Substitutions in a minibinder against a Plesiomonas acetyltransferase

The target is an acetyltransferase from Plesiomonas.

Target sequence: MEEVRVVAFSGADQQHICQIRETVFGQEQNISRALDLDGEDPQAWHALVFVHGQPVATGRILADGHIGRVAVLKSSRGKGMGAKVVNALAQFAQEQGYPRVFLGAQSHAVDFYHRLGFTACGDEFIEADILHVPMHKVLHHSA

Starting binder sequence: RTPEEFGFANQGIRKQVRVAKEEGKLTKKVLRKALRQAQKDLRELEALKDPSAAGIIARFKQLIAKLKRMIAQ

All structures and binding outcomes here are computational predictions, and none has been measured experimentally.

Step 1 makes K66R in the binder's third helix, and the modelled interface is essentially unchanged. Neither lysine nor arginine keeps a lasting contact with the target, although binder Arg14 gains packing against target Glu40. The starting design remains the reference, the best design so far.

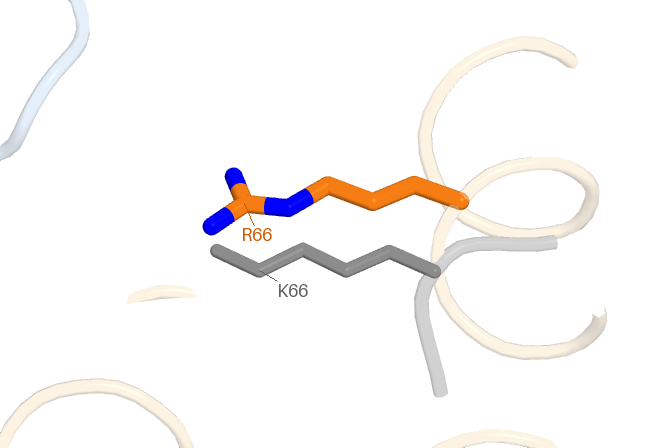
K66R, with the old side chain gray and the new one orange; target residues, blue in close-ups, are too distant to appear here. In every panel, a dashed line is a polar contact in that particular model; the discussion ignores those that don't recur across predictions.

Step 2 pairs Q11R with Q16E in helix 1 and comes out about level in the prediction. Binder Gln11 only brushes the target, whereas Arg11 packs against target His66 and hydrogen-bonds to it. That gain may be offset by repulsion from target Arg60 and Arg69, and by binder Phe8 losing its own packing on His66. Binder position 16 has no consistent contact either way. Neither substitution is kept.

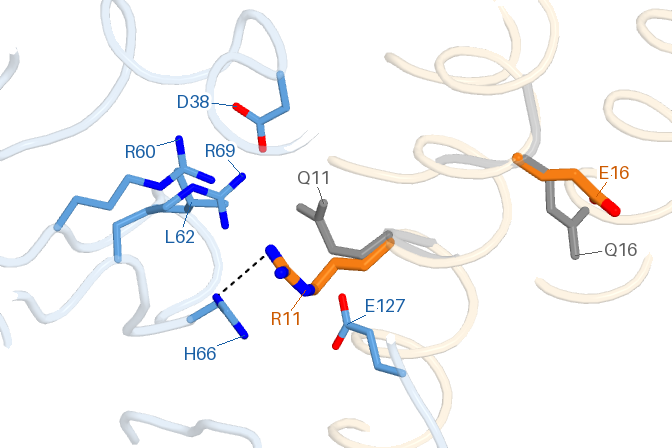
Q11R and Q16E, with target residues including Arg60, His66 and Arg69.

Step 3 combines E4Y, R14I and G55H, and the modelled interface deteriorates sharply. In the reference, binder Glu4 forms a salt bridge with target Arg100, binder Arg14 forms one with target Glu40, and binder Gly55 grazes target Ala63 and Asp64. Losing the charge pairs is a plausible cause, but the variant cannot be placed reliably, so its contacts are unknown.

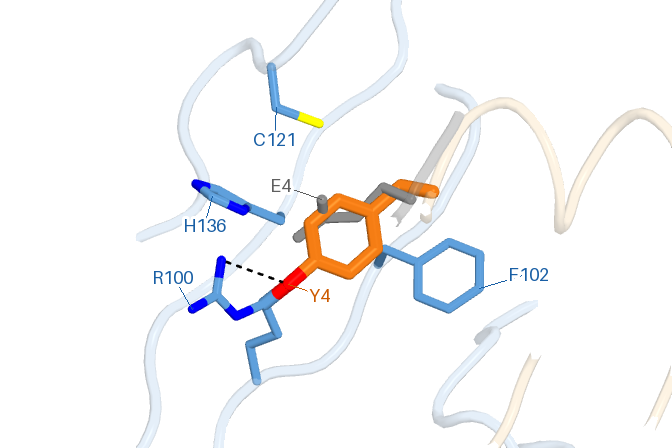
E4Y beside target Arg100, Phe102, Cys121 and His136.

Step 4, R14Q, is predicted to be harmful. Glutamine still reaches target Glu40, but a hydrogen bond replaces the salt bridge. This suggests that the carboxylate is better served by a positive partner than by a neutral, polar one.

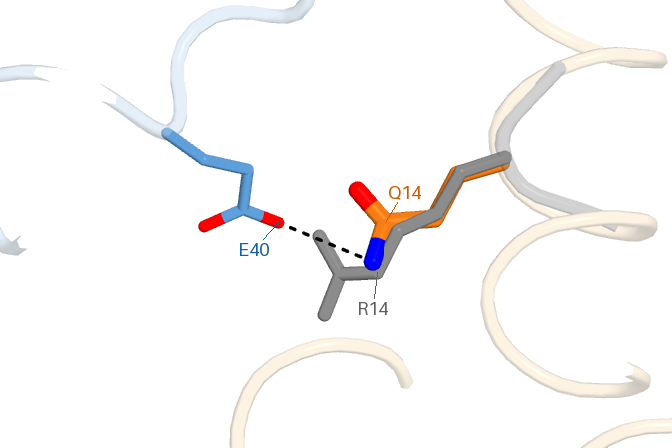
R14Q beside target Glu40.

Step 5 makes E4D and comes out far behind in the prediction, with no dependable binding pose. Binder Glu4 lies against target Arg100, Phe102, Cys121 and His136, pairing with the arginine and hydrogen-bonding to the histidine. Aspartate has the same charge but is one methylene shorter, so reach probably matters here.

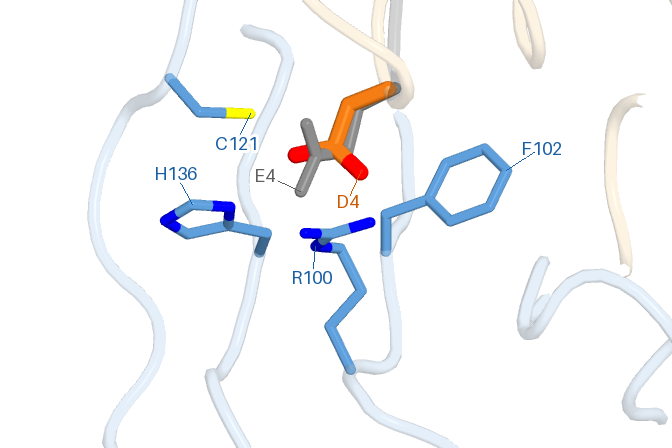
E4D beside target Arg100, Phe102, Cys121 and His136.

Step 6 applies E4D, S52D and R59E, which together are predicted to be very harmful. The variant's placement is uncertain. In the reference, the binder's loop residue Ser52 rests on target Pro99, and binder Arg59 forms salt bridges with target Glu40 and Asp64, acids likely to repel a glutamate. Since E4D alone causes a large setback, the other substitutions cannot be judged.

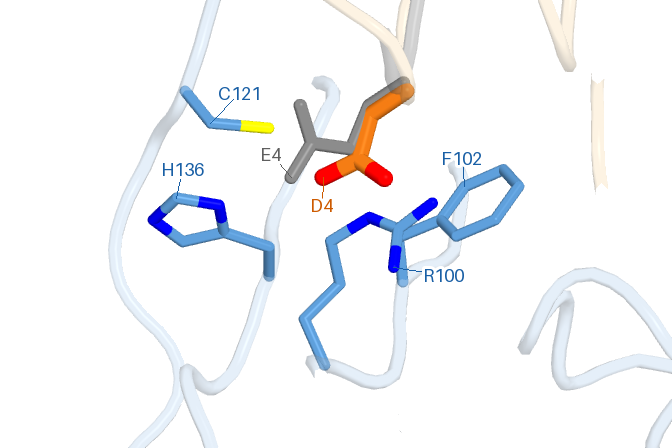
E4D overlaid on the reference pose, with target Arg100, Phe102, Cys121 and His136.

Step 7 introduces P3I and Q11L, and the modelled interface improves. Binder Pro3 and Gln11 make only glancing contacts, while Ile3 packs against target Arg100 and Leu11 against target Leu62 and His66. Added nonpolar contact may explain the gain, though the share of each substitution is unknown. Both enter the new reference.

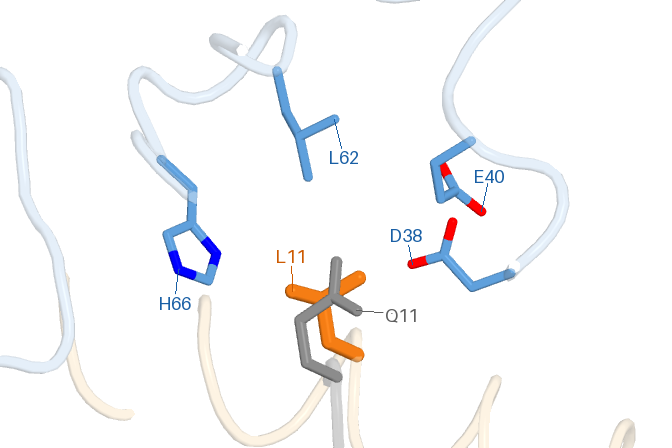
Q11L with target Asp38, Glu40, Leu62 and His66.

Step 8 brings in I3L, V19M and R59Y and falls far behind in the prediction, without a trustworthy pose. Tyrosine cannot reproduce the salt bridges from binder Arg59 to target Glu40 and Asp64. Changing binder Ile3, which lies on target Arg100, or binder Val19, which skims target Leu35, could also contribute.

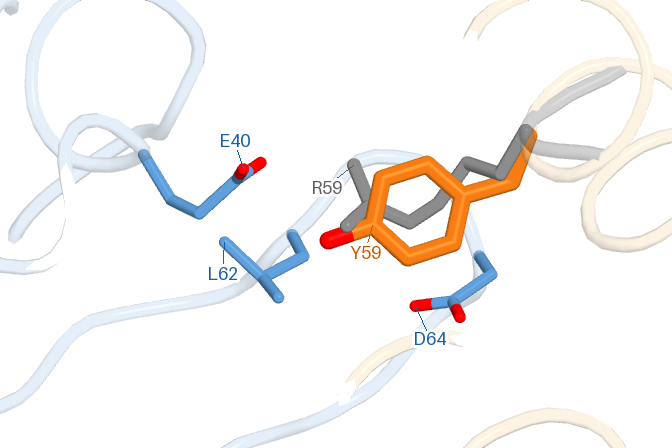
R59Y overlaid on the reference pose, with target Glu40, Leu62 and Asp64.

With F8V in step 9, the modelled interface deteriorates severely and the binder has no clear placement. Binder Phe8 nestles among target His66, Phe102, Leu103, Gly104, Phe125 and Pro134. Valine is hydrophobic too, but is probably too small to fill this largely nonpolar, aromatic pocket.

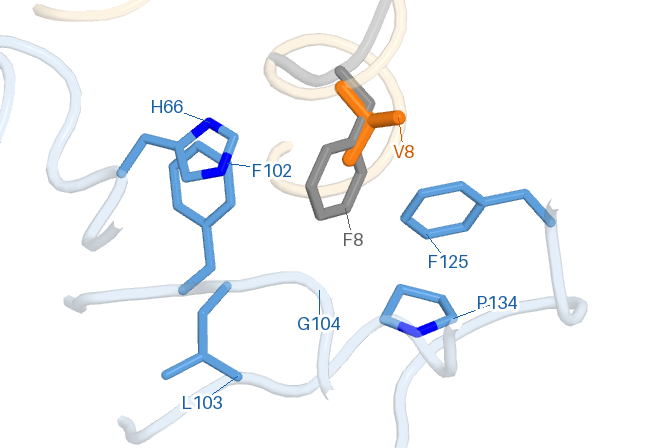
F8V among target residues including His66, Phe102, Phe125 and Pro134.

Step 10 makes K15R and E22D, a pair predicted to be very harmful. In the current reference, binder Lys15 and Glu22 only graze target Leu35 and Ala34, respectively, and both substitutions preserve charge. The variant yields no reliable pose, and these light contacts do not explain so large a loss.

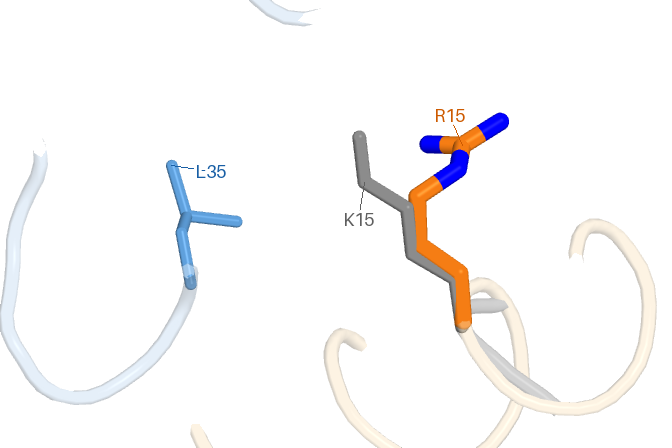
K15R overlaid on the reference pose, beside target Leu35.

Step 11 combines R14M and K15Y and comes out far behind in the prediction, its binding geometry unresolved. Methionine removes the salt bridge to target Glu40, while tyrosine puts a bulky ring where lysine just reaches target Leu35. The lost charge pair fits step 4, but either substitution could be responsible.

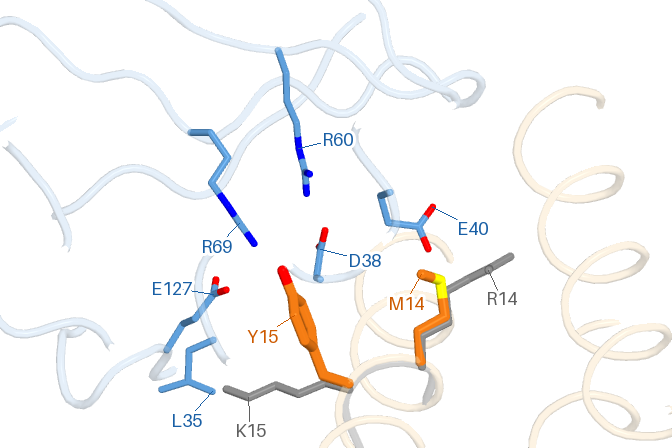
R14M and K15Y overlaid on the reference pose, with target residues including Leu35, Glu40 and Glu127.

Step 12 applies F8W, G55N and I56R, and the modelled interface deteriorates greatly. All three enlarge residues near the target: binder Phe8 occupies the pocket, while binder Ile56 packs against target Asp64 and binder Gly55 brushes it. Crowding is possible, but there is no credible pose in which to check it.

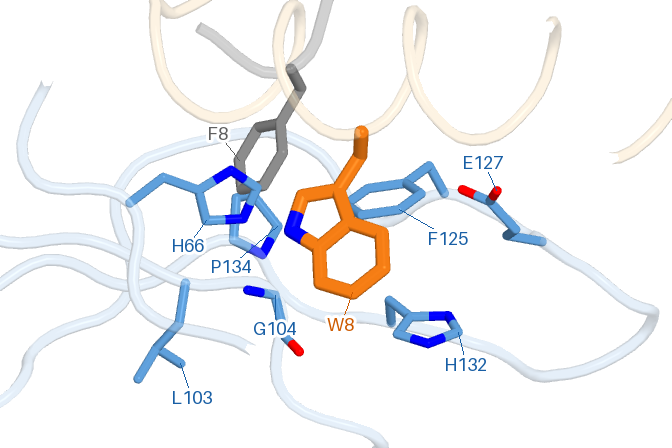
F8W among target residues including His66, Phe125, His132 and Pro134.

Step 13 repeats R14Q, now alongside binder Ile3 and Leu11, and it is predicted to be very harmful. The charge that pairs with target Glu40 is again removed, and this time the binder cannot be positioned with confidence. The direction agrees with step 4, while the size of the penalty appears to depend on the surrounding sequence.

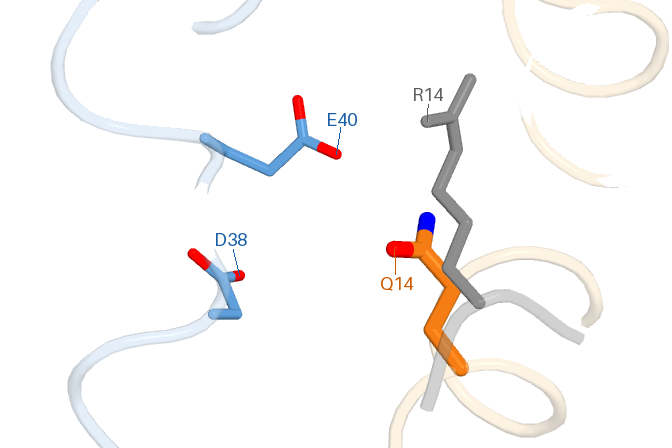
R14Q beside target Asp38 and Glu40.

Step 14 makes F8W alone, which lands far behind in the prediction and leaves the pose uncertain. Tryptophan is aromatic, but its larger ring system may not fit where phenylalanine meets target Phe102, Phe125 and Pro134. Together with F8V, this points to a pocket selective for size and shape.

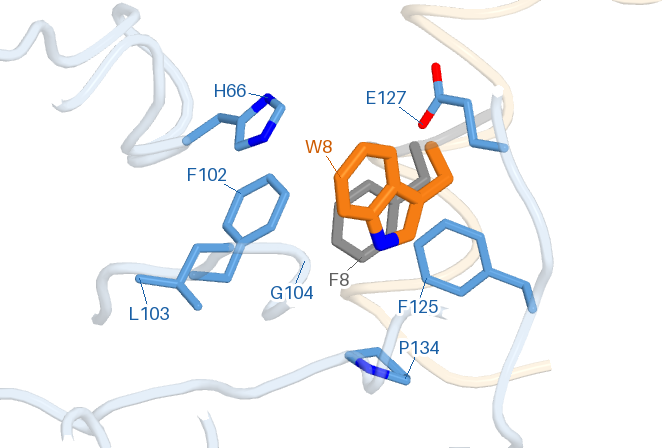
F8W among target residues including His66, Phe102, Phe125 and Pro134.

In step 15, R59V makes the modelled interface deteriorate sharply, and no convincing pose emerges. Short, neutral valine cannot form arginine's salt bridges to target Glu40 and Asp64. This isolated substitution supports a need for a long, positive side chain, consistent with the combinations containing R59E and R59Y. The step 7 design is still the reference.

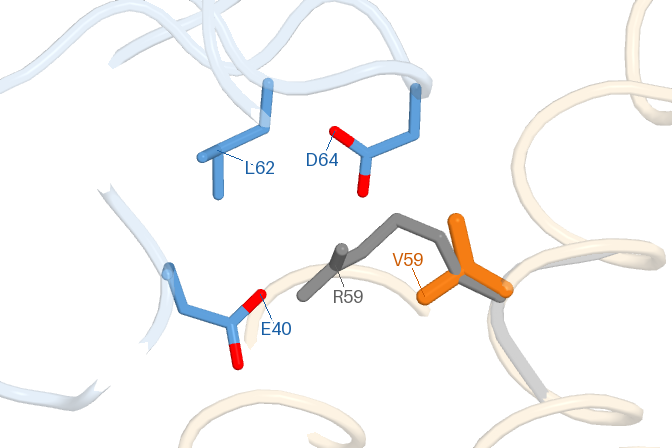
R59V overlaid on the reference pose, with target Glu40, Leu62 and Asp64.

Step 16 makes S52D alone, and it is predicted to be helpful. Like serine, aspartate rests on target Pro99, but it trades hydrogen bonds with target Arg100 for packing and a salt bridge, the likely source of the gain. Elsewhere, binder Thr2 gains a hydrogen bond to the backbone of target Cys121, and binder Glu4 loses its packing on Arg100. S52D joins the reference, showing that a losing combination such as step 6 can contain a useful substitution.

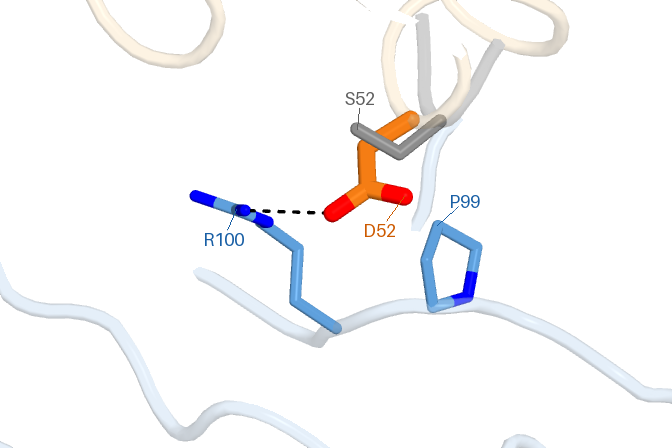
S52D beside target Pro99 and Arg100.

Step 17 combines L11Q, A54P and K66R and comes out ahead in the prediction. Restoring binder Gln11 gives up leucine's packing on target Leu62 and His66. Binder position 54 still has no stable contact, and binder Arg66 now skims target Asp38 and Gly39. Elsewhere, binder Glu4 regains packing on target Arg100, and binder Arg14 adds packing on target Glu40 and a hydrogen bond to the backbone of target Asp38. Binder Thr2 and Glu5 lose hydrogen bonds to the target backbone, but Glu5 also escapes the like charge of target Asp123. These indirect shifts may explain the gain, which no single substitution can claim. All three are carried forward.

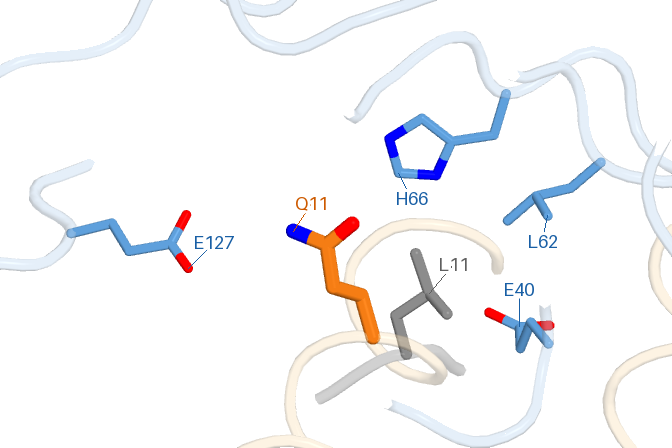
L11Q with target Glu40, Leu62, His66 and Glu127.

Step 18 introduces G7Y and D52W, and the modelled interface deteriorates severely, leaving the binder's position in doubt. Binder Gly7 lightly touches target Asp64, His66 and Phe102, where a tyrosine may lack room, and tryptophan removes the salt bridge from binder Asp52 to target Arg100. Either could account for the loss, and neither is kept.

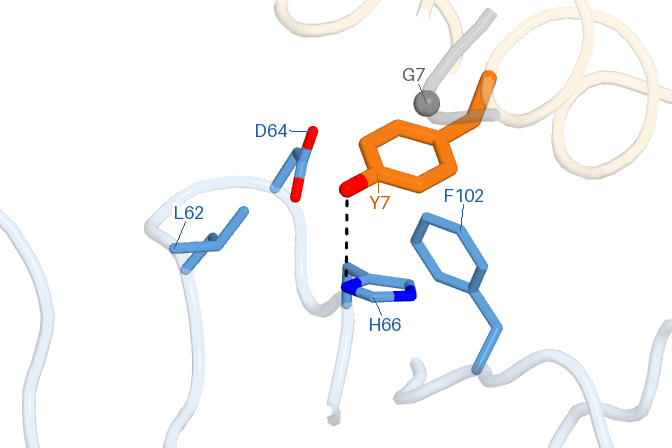
G7Y with target Leu62, Asp64, His66 and Phe102.

The best design overall is the step 17 reference, which carries P3I, S52D, A54P and K66R. It comes out far ahead of the start in the prediction, with a confidently modelled interface.

Final binder sequence: RTIEEFGFANQGIRKQVRVAKEEGKLTKKVLRKALRQAQKDLRELEALKDPDAPGIIARFKQLIARLKRMIAQ

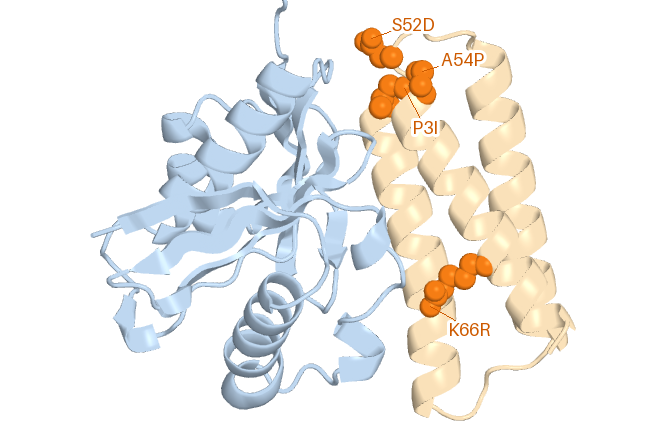
The whole final complex, with the target pale blue, the binder pale orange and the side chains that differ from the start as orange spheres.

The predictions favor a binder that combines a closely fitted aromatic anchor with complementary charges. Binder position 8 is best as phenylalanine, in the pocket around target Phe102, Phe125 and Pro134. Target Arg100 is served by glutamate at binder position 4, which also reaches target His136, and by aspartate at binder position 52, with binder Ile3 packing alongside. The target's acidic patch favors arginine at binder position 14, for Glu40, and at position 59, for Glu40 and Asp64.

Supporting contacts, none tested singly, join binder Lys15 to target Glu127, binder Arg18 to target Leu35 and Asp38, binder Glu22 to target Ser32 and Leu35, and binder Ile56 to target Asp64. Binder position 11 appears to tolerate varied chemistry. Within the binder, the predictions argue against shrinking or enlarging Phe8, shortening Glu4, and removing the charge of Arg14 or Arg59. Less certainly, because the evidence comes only from combinations, they also disfavor adding bulk at Gly7 or Gly55 and altering Lys15 and Glu22 together.